Biochemist: The starting design is a 73-residue minibinder against the bacterial HTH-type transcriptional activator HxlR.

Target: MSGKLPECGVARFLVLLEGPWATLVVRELLHGTLRFSQLREALPGISPHTLTSRLRRFEAFGIVTRAVYAEVPPRVEYTLTPVGERLRPVLEAMAVWASSVPQLAPASAI

Starting design: SNETRAERRRRIFEKWQAQLREHQAAFLRNLAENGGGKMTKDQIEDILDQMLFFVDLAIIAALEQAEAEDAAQ

Co-folded model of the target and the binder:
């Protein structure tokens, strides 16, 4: 049990999803192990800086593992941990909720 | 359409990222028109960042719909 969690056990994981791109990165990794370049291709417009920042946060909190394979150049892969996989129903609920509230859609969608 | 999955994915991202820019511009116009001197720089940035999160959710909803359509085919 993390000593940083508030008494609500869910709130800490929601902090992991804070900020732009965080939810989308986790979502891509829910489909399987990916390399850095594959994540960038899957997320058009993300900068290397932002992607690195999100992956470091996820690794530090134990929801992603980073594996390095000795090749030329080295192959680096990112995989969700079992704890990270538990974010799947959370992401689903966020998407459903956002779709059900029209004023969260971009203005031209209304 | 003969659109590939990769092309459809890029179109979804580009659409909502363009919508994000429009929402942020509209917020900034409203702030300028209605005496935005009451908000700090940090408060303005927080609101702009929140728009990024909600656009991310819109993208996720669109990707889930597209993936469900692919699975049904």
């Amino acid at each position: 049990m993390s000593g940083k969690l508030p008494e609500c056990g869910v709130a800490r994981f929601l902090v992991l999803l804070e900020g732009p791109w965080a939810t989308l990165v986790v979502r891509e990794l829910l489909h399987g192990t990916l390399r850095f370049s594959q994540l960038r291709e899957a997320l058009p417009g993300i900068s290397p800086h932002t992607l690195t920042s999100r992956l470091r946060r996820f690794e530090a909190f134990g929801i992603v593992t980073r594996a390095v394979y000795a090749e030329v150049p080295p192959r680096v892969e990112y995989t969700l941990t079992p704890v990270g996989e538990r974010l799947r129903p959370v992401l689903e609920a966020m998407a459903v909720w956002a779709s059900s509230v029209p004023q969260l859609a971009p203005a031209s969608a209304i | 359409s003969n659109e590939t999955r990769a092309e459809r994915r890029r179109r979804i991202f580009e659409k909502w990222q363009a919508q994000l820019r429009e929402h942020q511009a509209a917020f900034l116009r409203n702030l300028a028109e209605n005496g935005g001197g009451k908000m700090t720089k940090d408060q303005i940035e927080d609101i702009l960042d929140q728009m990024l999160f909600f656009v991310d959710l819109a993208i996720i909803a669109a990707l889930e719909q597209a993936e469900a359509e692919d699975a049904a085919q």

How does it sit?

Structural biologist: Binder helix 2 lies across target Pro20, Trp21, Thr23, Leu24 and Arg27, reaching Met94 and Ala95. Helix 1 meets target Trp21, Leu24, Glu28 and Ala42 through Pro44. Every structure and binding effect here is computed, not measured.

Biochemist: How does the candidate with binder Ala58 to Leu stack up against the start?

Structural biologist: Far behind in predicted binding. Ala58, on helix 2, has no stable target contact, and leucine leaves no reliable pose, so the contacts don't explain the loss.

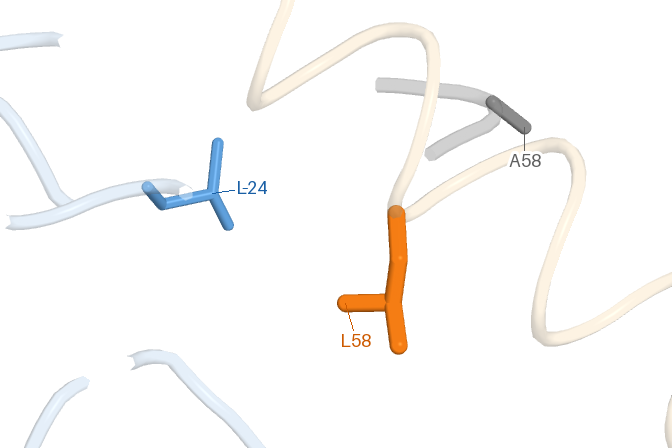
Ala58 to Leu overlaid on the earlier pose near target Leu24, with the old side chain gray, the new orange and target residues blue. Dashes in these pictures mark polar contacts in a single prediction; the text follows the consensus of the predictions, so the two can differ.

Biochemist: Rate Ile60 to Glu: helps, hurts, or neutral?

Structural biologist: Hurts badly, by prediction. Ile60 nestles among target Thr23, Leu24, Arg27 and Ala95. The glutamate candidate cannot be placed confidently, probably because burying a charge is costly, even near an arginine.

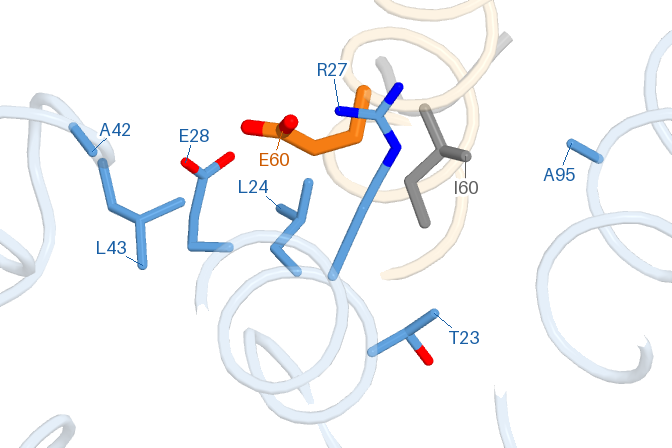
Ile60 to Glu overlaid on the earlier pose among target Thr23, Leu24, Arg27 and Ala95.

Biochemist: Does Phe53 to Tyr compromise recognition of the target?

Structural biologist: Yes, predicted recognition suffers. Phe53, on helix 2, rests against target Met94. Tyrosine adds a hydroxyl that may be awkward to accommodate in this design, though its pose is too uncertain to tell.

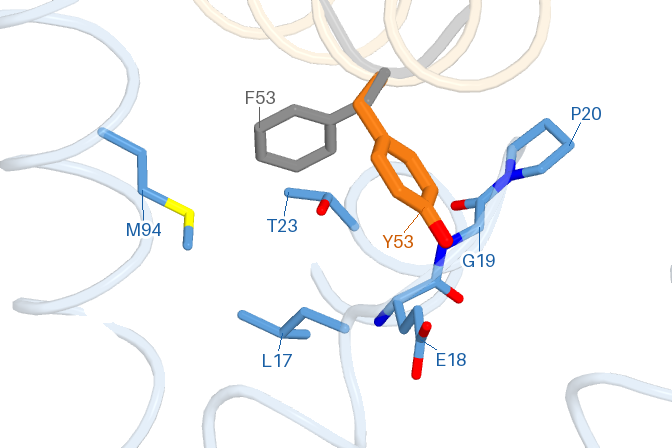
Phe53 to Tyr overlaid on the earlier pose near target Leu17, Thr23 and Met94.

Biochemist: Tag Ile60 to Asp: better, worse, or tie.

Structural biologist: Far worse, as modelled, with no dependable pose. Aspartate is short and charged, and presumably cannot replace isoleucine's nonpolar packing around target Leu24 and Ala95.

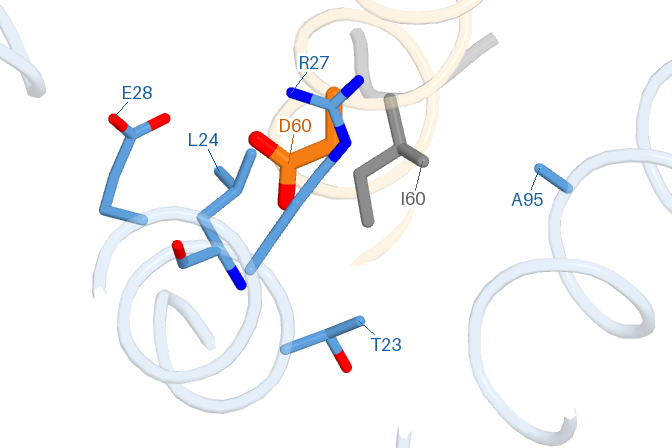
Ile60 to Asp overlaid on the earlier pose near target Leu24, Arg27 and Ala95.

Biochemist: What would you expect binder His23 to Gln to do to binding strength?

Structural biologist: Probably weaken it greatly. This helix 1 histidine has no lasting target contact, and the candidate's placement is unreliable, so the cause is unclear.

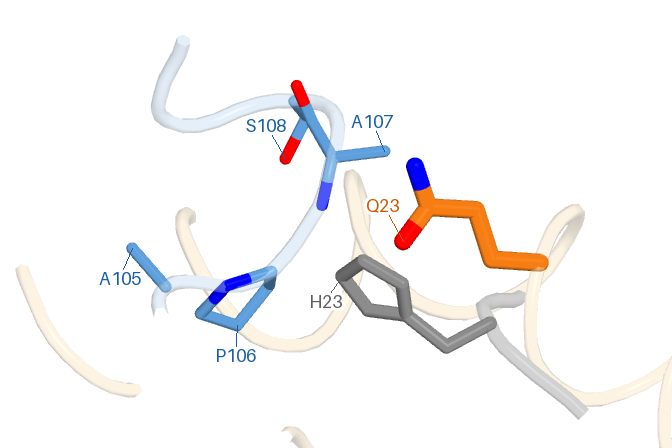
His23 to Gln overlaid on the earlier pose near target Ala105 through Ser108.

Biochemist: Could Arg9 to Leu give the binder a tighter hold?

Structural biologist: No, a much looser predicted hold. From helix 1, Arg9 forms a salt bridge with target Glu28 and a hydrogen bond to the Ala42 backbone, despite the nearby positive charge of target Arg27. Leucine can make neither, which may be why no convincing pose emerges.

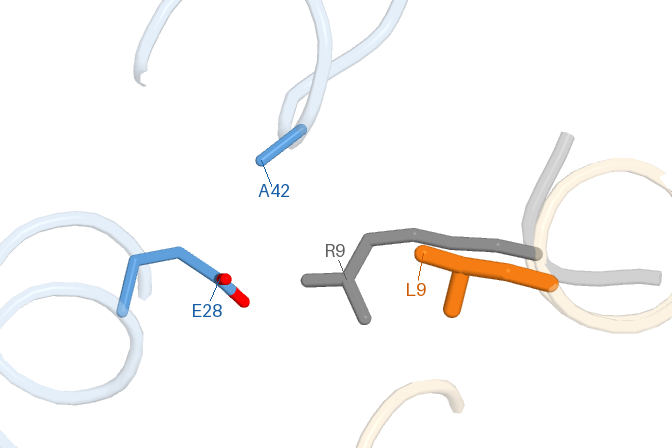
Arg9 to Leu overlaid on the earlier pose near target Glu28 and Ala42.

Biochemist: How do Phe27 to Tyr, Val55 to Tyr and Glu64 to Asn together compare with the running best, still the start?

Structural biologist: Ahead in predicted binding, so all three carry forward. Binder Phe27 and Val55 have no consistent target contact; Tyr27 grazes target Ile110, while Tyr55 still has none. Asn64 hydrogen-bonds to target Arg27, replacing glutamate's salt bridge there and its packing against target Ala95. Binder Phe54 also gains contact with target Trp97. No single mutation can take the credit.

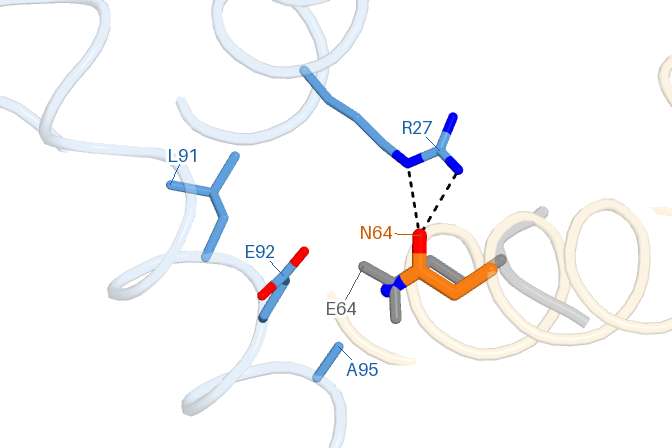
Glu64 to Asn near target Arg27, Glu92 and Ala95.

Biochemist: Does Arg9 to Ala help, hurt, or make no difference?

Structural biologist: It hurts predicted binding severely and leaves the pose uncertain. Like leucine, alanine cannot reproduce arginine's bonds to target Glu28 and Ala42, suggesting that those polar links matter.

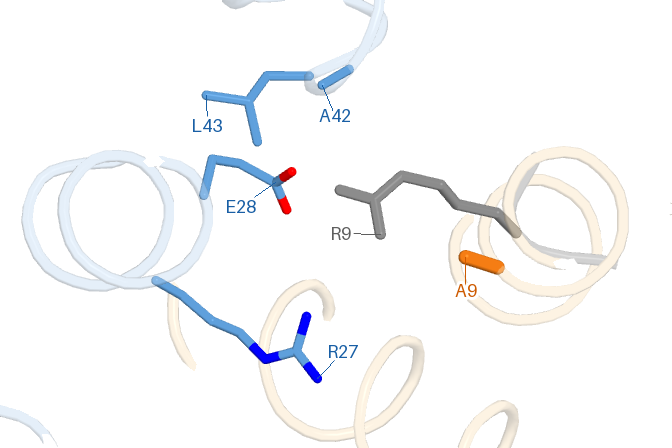
Arg9 to Ala overlaid on the earlier pose near target Arg27, Glu28 and Ala42.

Biochemist: Does combining Asp56 to Tyr, Ile60 to His and Ala61 to Ile compromise recognition?

Structural biologist: Yes, heavily, in the prediction. Asp56 hydrogen-bonds to the target's Trp21 backbone, Ile60 covers the patch around target Leu24, and Ala61 meets target Ala95. Reshaping this much of helix 2 may spoil the fit, but there is no trustworthy pose, and blame cannot be apportioned.

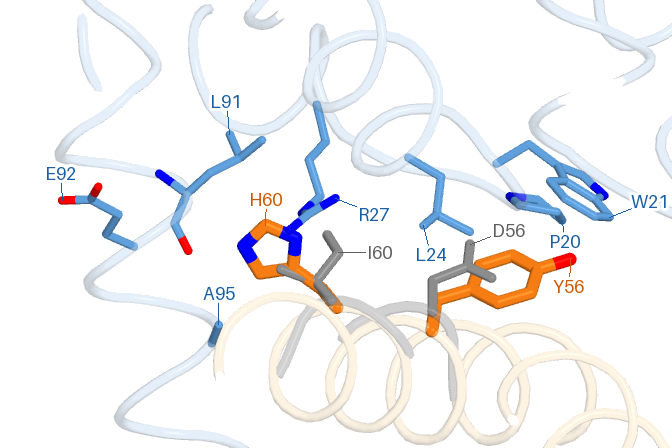
Asp56 to Tyr and Ile60 to His overlaid on the earlier pose near target Trp21, Leu24 and Ala95.

Biochemist: Is Ile47 to Arg better, worse, or a tie?

Structural biologist: Better, as computed, and it joins the running best. Ile47, on helix 2, makes no regular target contact, and arginine only brushes target Ala107. That hardly explains the gain.

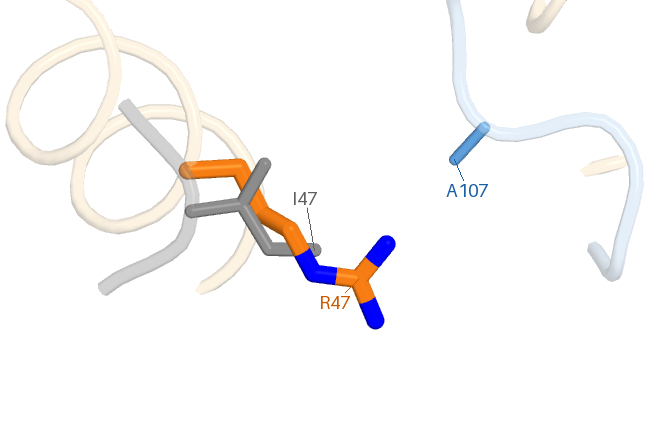
Ile47 to Arg near target Ala107.

Biochemist: What should Arg47 to Phe do to binding strength, if anything?

Structural biologist: I'd expect it to weaken sharply. Arginine's light touch on target Ala107 gives way to an unresolved pose. Since arginine outranks both isoleucine and phenylalanine, this position may prefer a polar or charged side chain.

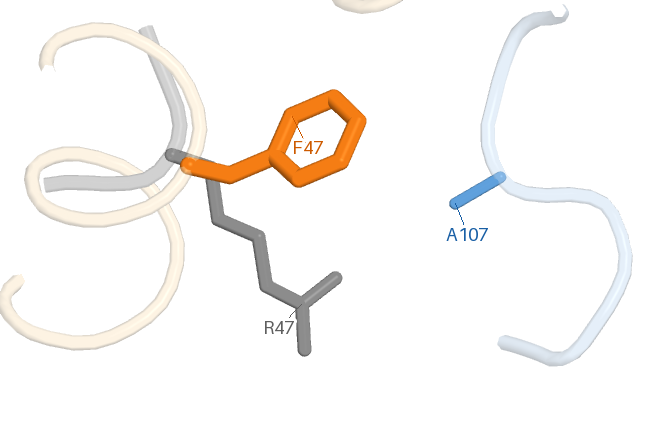
Arg47 to Phe overlaid on the earlier pose near target Ala107.

Biochemist: Could Ala58 to Leu tighten the hold of the current running best?

Structural biologist: Yes, the predicted hold is tighter, and Leu58 is kept. Leucine reaches target Ala98, which alanine doesn't. Binder Phe54 also gains packing against Ala98, and binder Phe53 against target Thr23. The same mutation fares very poorly in the starting design, so its value apparently depends on the mutations adopted since.

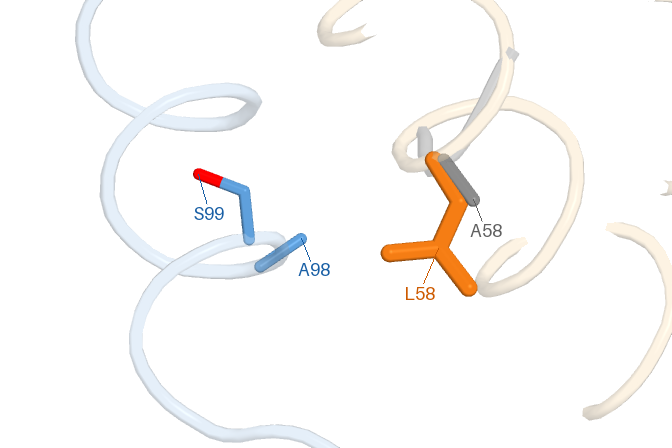
Ala58 to Leu near target Ala98 and Ser99.

Biochemist: How does Leu52 to His stack up against the running best?

Structural biologist: Ahead in modelled binding, so it carries forward. Leu52, on helix 2, touches target Pro20; histidine keeps that contact and adds neighbouring Trp21. Its flat ring plausibly suits the two rings on this loop.

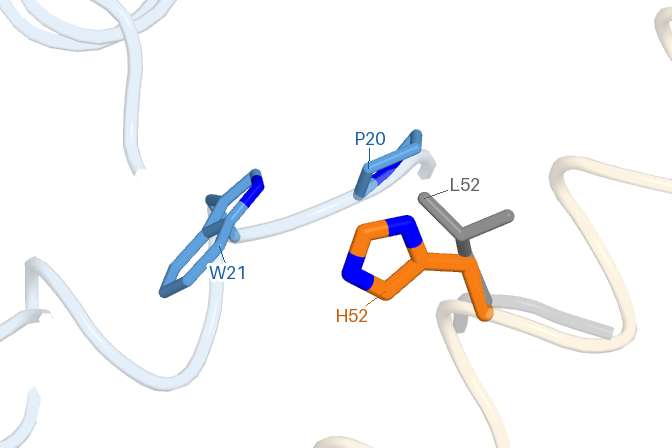
Leu52 to His beside target Pro20 and Trp21.

Biochemist: How would you rate Asp56 to Val?

Structural biologist: It hurts predicted binding greatly. Valine still rests against target Leu24 but loses the hydrogen bond to the Trp21 backbone. Binder Asp49 also parts from target Pro20, and binder Leu57 from target Thr23. Aspartate's bond probably helps seat this stretch of helix.

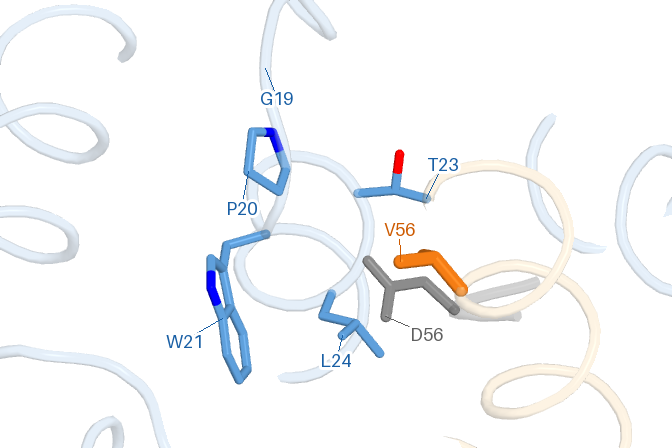
Asp56 to Val near target Pro20, Trp21, Thr23 and Leu24.

Biochemist: Does binder His23 to Tyr compromise recognition?

Structural biologist: No, predicted recognition is essentially unaffected, and histidine stays. Unlike histidine, tyrosine leans on target Pro106 and Ala109, and binder Phe54 picks up target Trp97, without net benefit. Given glutamine's result, a ring may matter here, though the backgrounds differ.

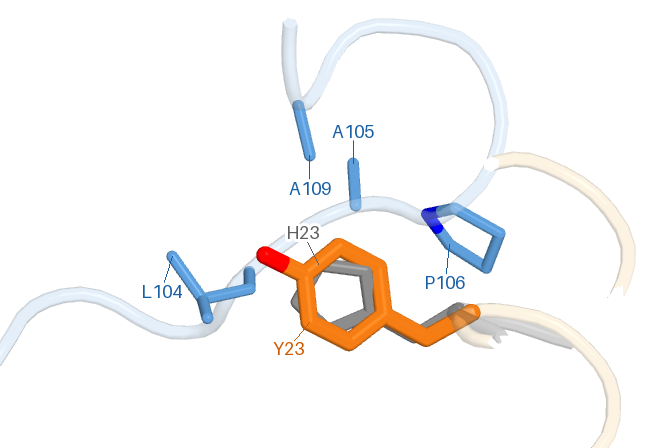
His23 to Tyr near target Pro106 and Ala109.

Biochemist: Tag the candidate with Gln19 to Met, Ile60 to Glu and Glu67 to Val: better, worse, or tie.

Structural biologist: Far worse by prediction, with no credible pose. Gln19 has no persistent target contact, but Glu67 forms a salt bridge with target Arg27 and a hydrogen bond to target His31, which valine's side chain cannot. Glu60, very damaging alone earlier, might suffice to explain this; the other mutations aren't isolated.

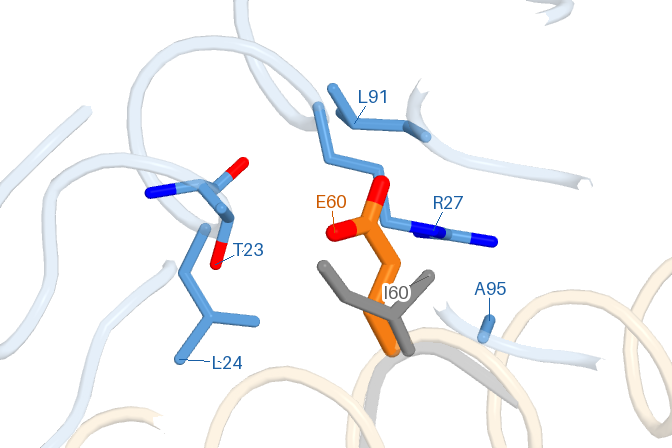
Ile60 to Glu overlaid on the earlier pose near target Thr23, Leu24, Arg27 and Ala95.

Biochemist: What would you expect from Ile60 to Tyr for binding strength?

Structural biologist: Probably little change, so isoleucine stays. Tyrosine keeps isoleucine's partners and adds target Leu91. The backbone of binder Leu63 gains a hydrogen bond to target Arg27, while binder Phe13 loses target Leu24. The site seems to accept a large uncharged ring, with gains and losses perhaps cancelling.

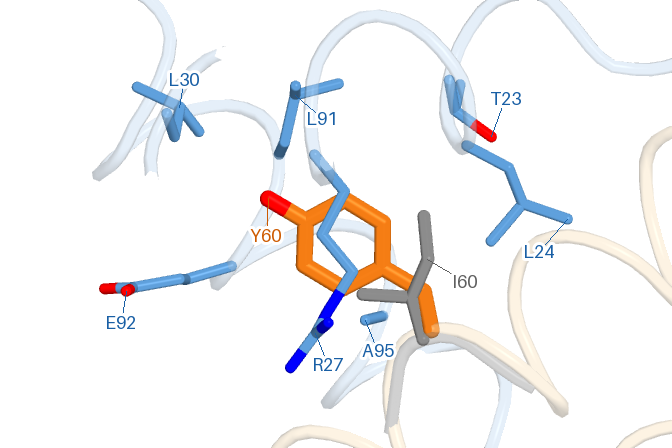
Ile60 to Tyr among target Thr23, Leu24, Arg27, Leu91 and Ala95.

Biochemist: Could Phe53 to Tyr give this running best a tighter hold?

Structural biologist: No, the predicted hold stays similar, and phenylalanine remains. Here Phe53 contacts target Thr23. Tyrosine keeps that, adds target Leu17, Glu18, Gly19 and Met94, and hydrogen-bonds to the Leu17 backbone. The cost of stripping water from its hydroxyl may offset those gains here and be less well repaid in the starting design.

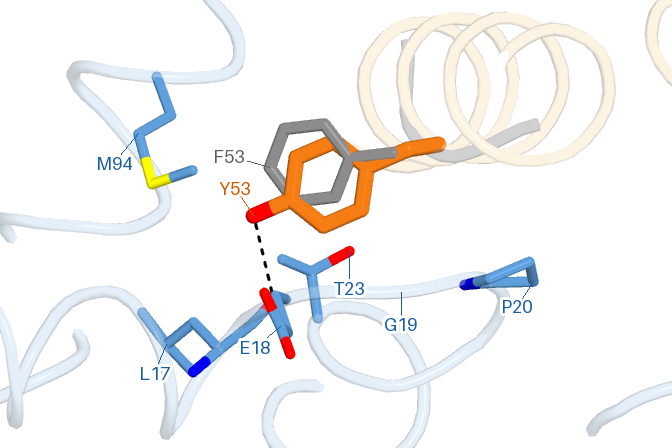
Phe53 to Tyr near target Leu17, Glu18, Gly19, Thr23 and Met94.

Biochemist: Where does Trp16 to His stand against the running best?

Structural biologist: Roughly level in predicted binding, and it isn't adopted. Neither side chain at this helix 1 position consistently touches the target, which fits the lack of effect.

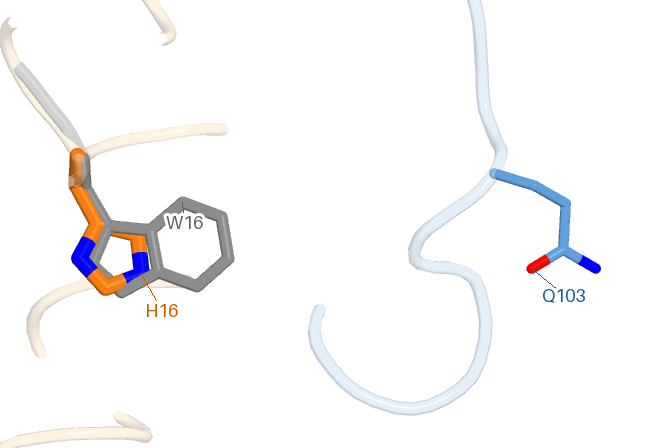
Trp16 to His near target Gln103.

Biochemist: Which design is best overall?

Structural biologist: The one combining Phe27 to Tyr, Ile47 to Arg, Leu52 to His, Val55 to Tyr, Ala58 to Leu and Glu64 to Asn. Its predicted binding is far better than the start's, and its interface is modelled with confidence.

Final design: SNETRAERRRRIFEKWQAQLREHQAAYLRNLAENGGGKMTKDQIEDRLDQMHFFYDLLIIAALNQAEAEDAAQ

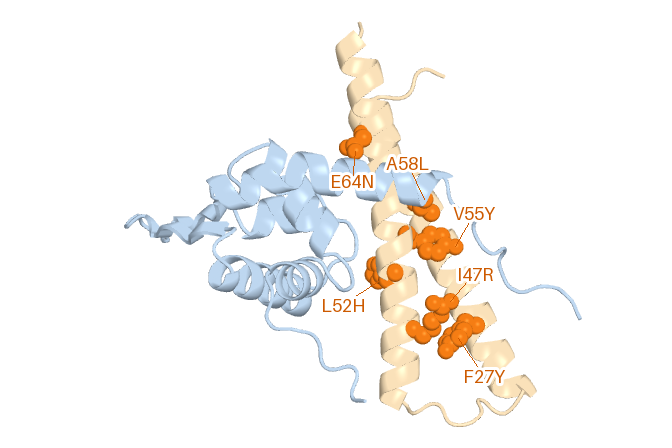
The final complex, with the target pale blue, the binder pale orange and side chains that differ from the start as orange spheres.

Biochemist: So what does this target want from a binder?

Structural biologist: The predictions favor a nonpolar face on helix 2, held by precise polar contacts. At binder position 60, they favor isoleucine or tyrosine over target Thr23, Leu24, Arg27 and Ala95. Binder Phe13, Phe53, Phe54 and Leu57 supply further packing, His52 suits target Pro20 and Trp21, and Leu58 reaches target Ala98, though it helps only in the later background.

For polar links, they favor binder Arg9 facing target Glu28 and Ala42, and binder Asp56 at the target's Trp21 backbone. The best design also engages target Arg27 through Asn64 and Glu67, though neither is tested alone. At the binder's periphery, they prefer arginine at 47 and histidine or tyrosine at 23.

They disfavor acidic residues at 60, nonpolar replacements at 9, 47 or 56, and glutamine at 23. Extra contacts alone, as the tyrosines at 23, 53 and 60 show, need not improve predicted binding.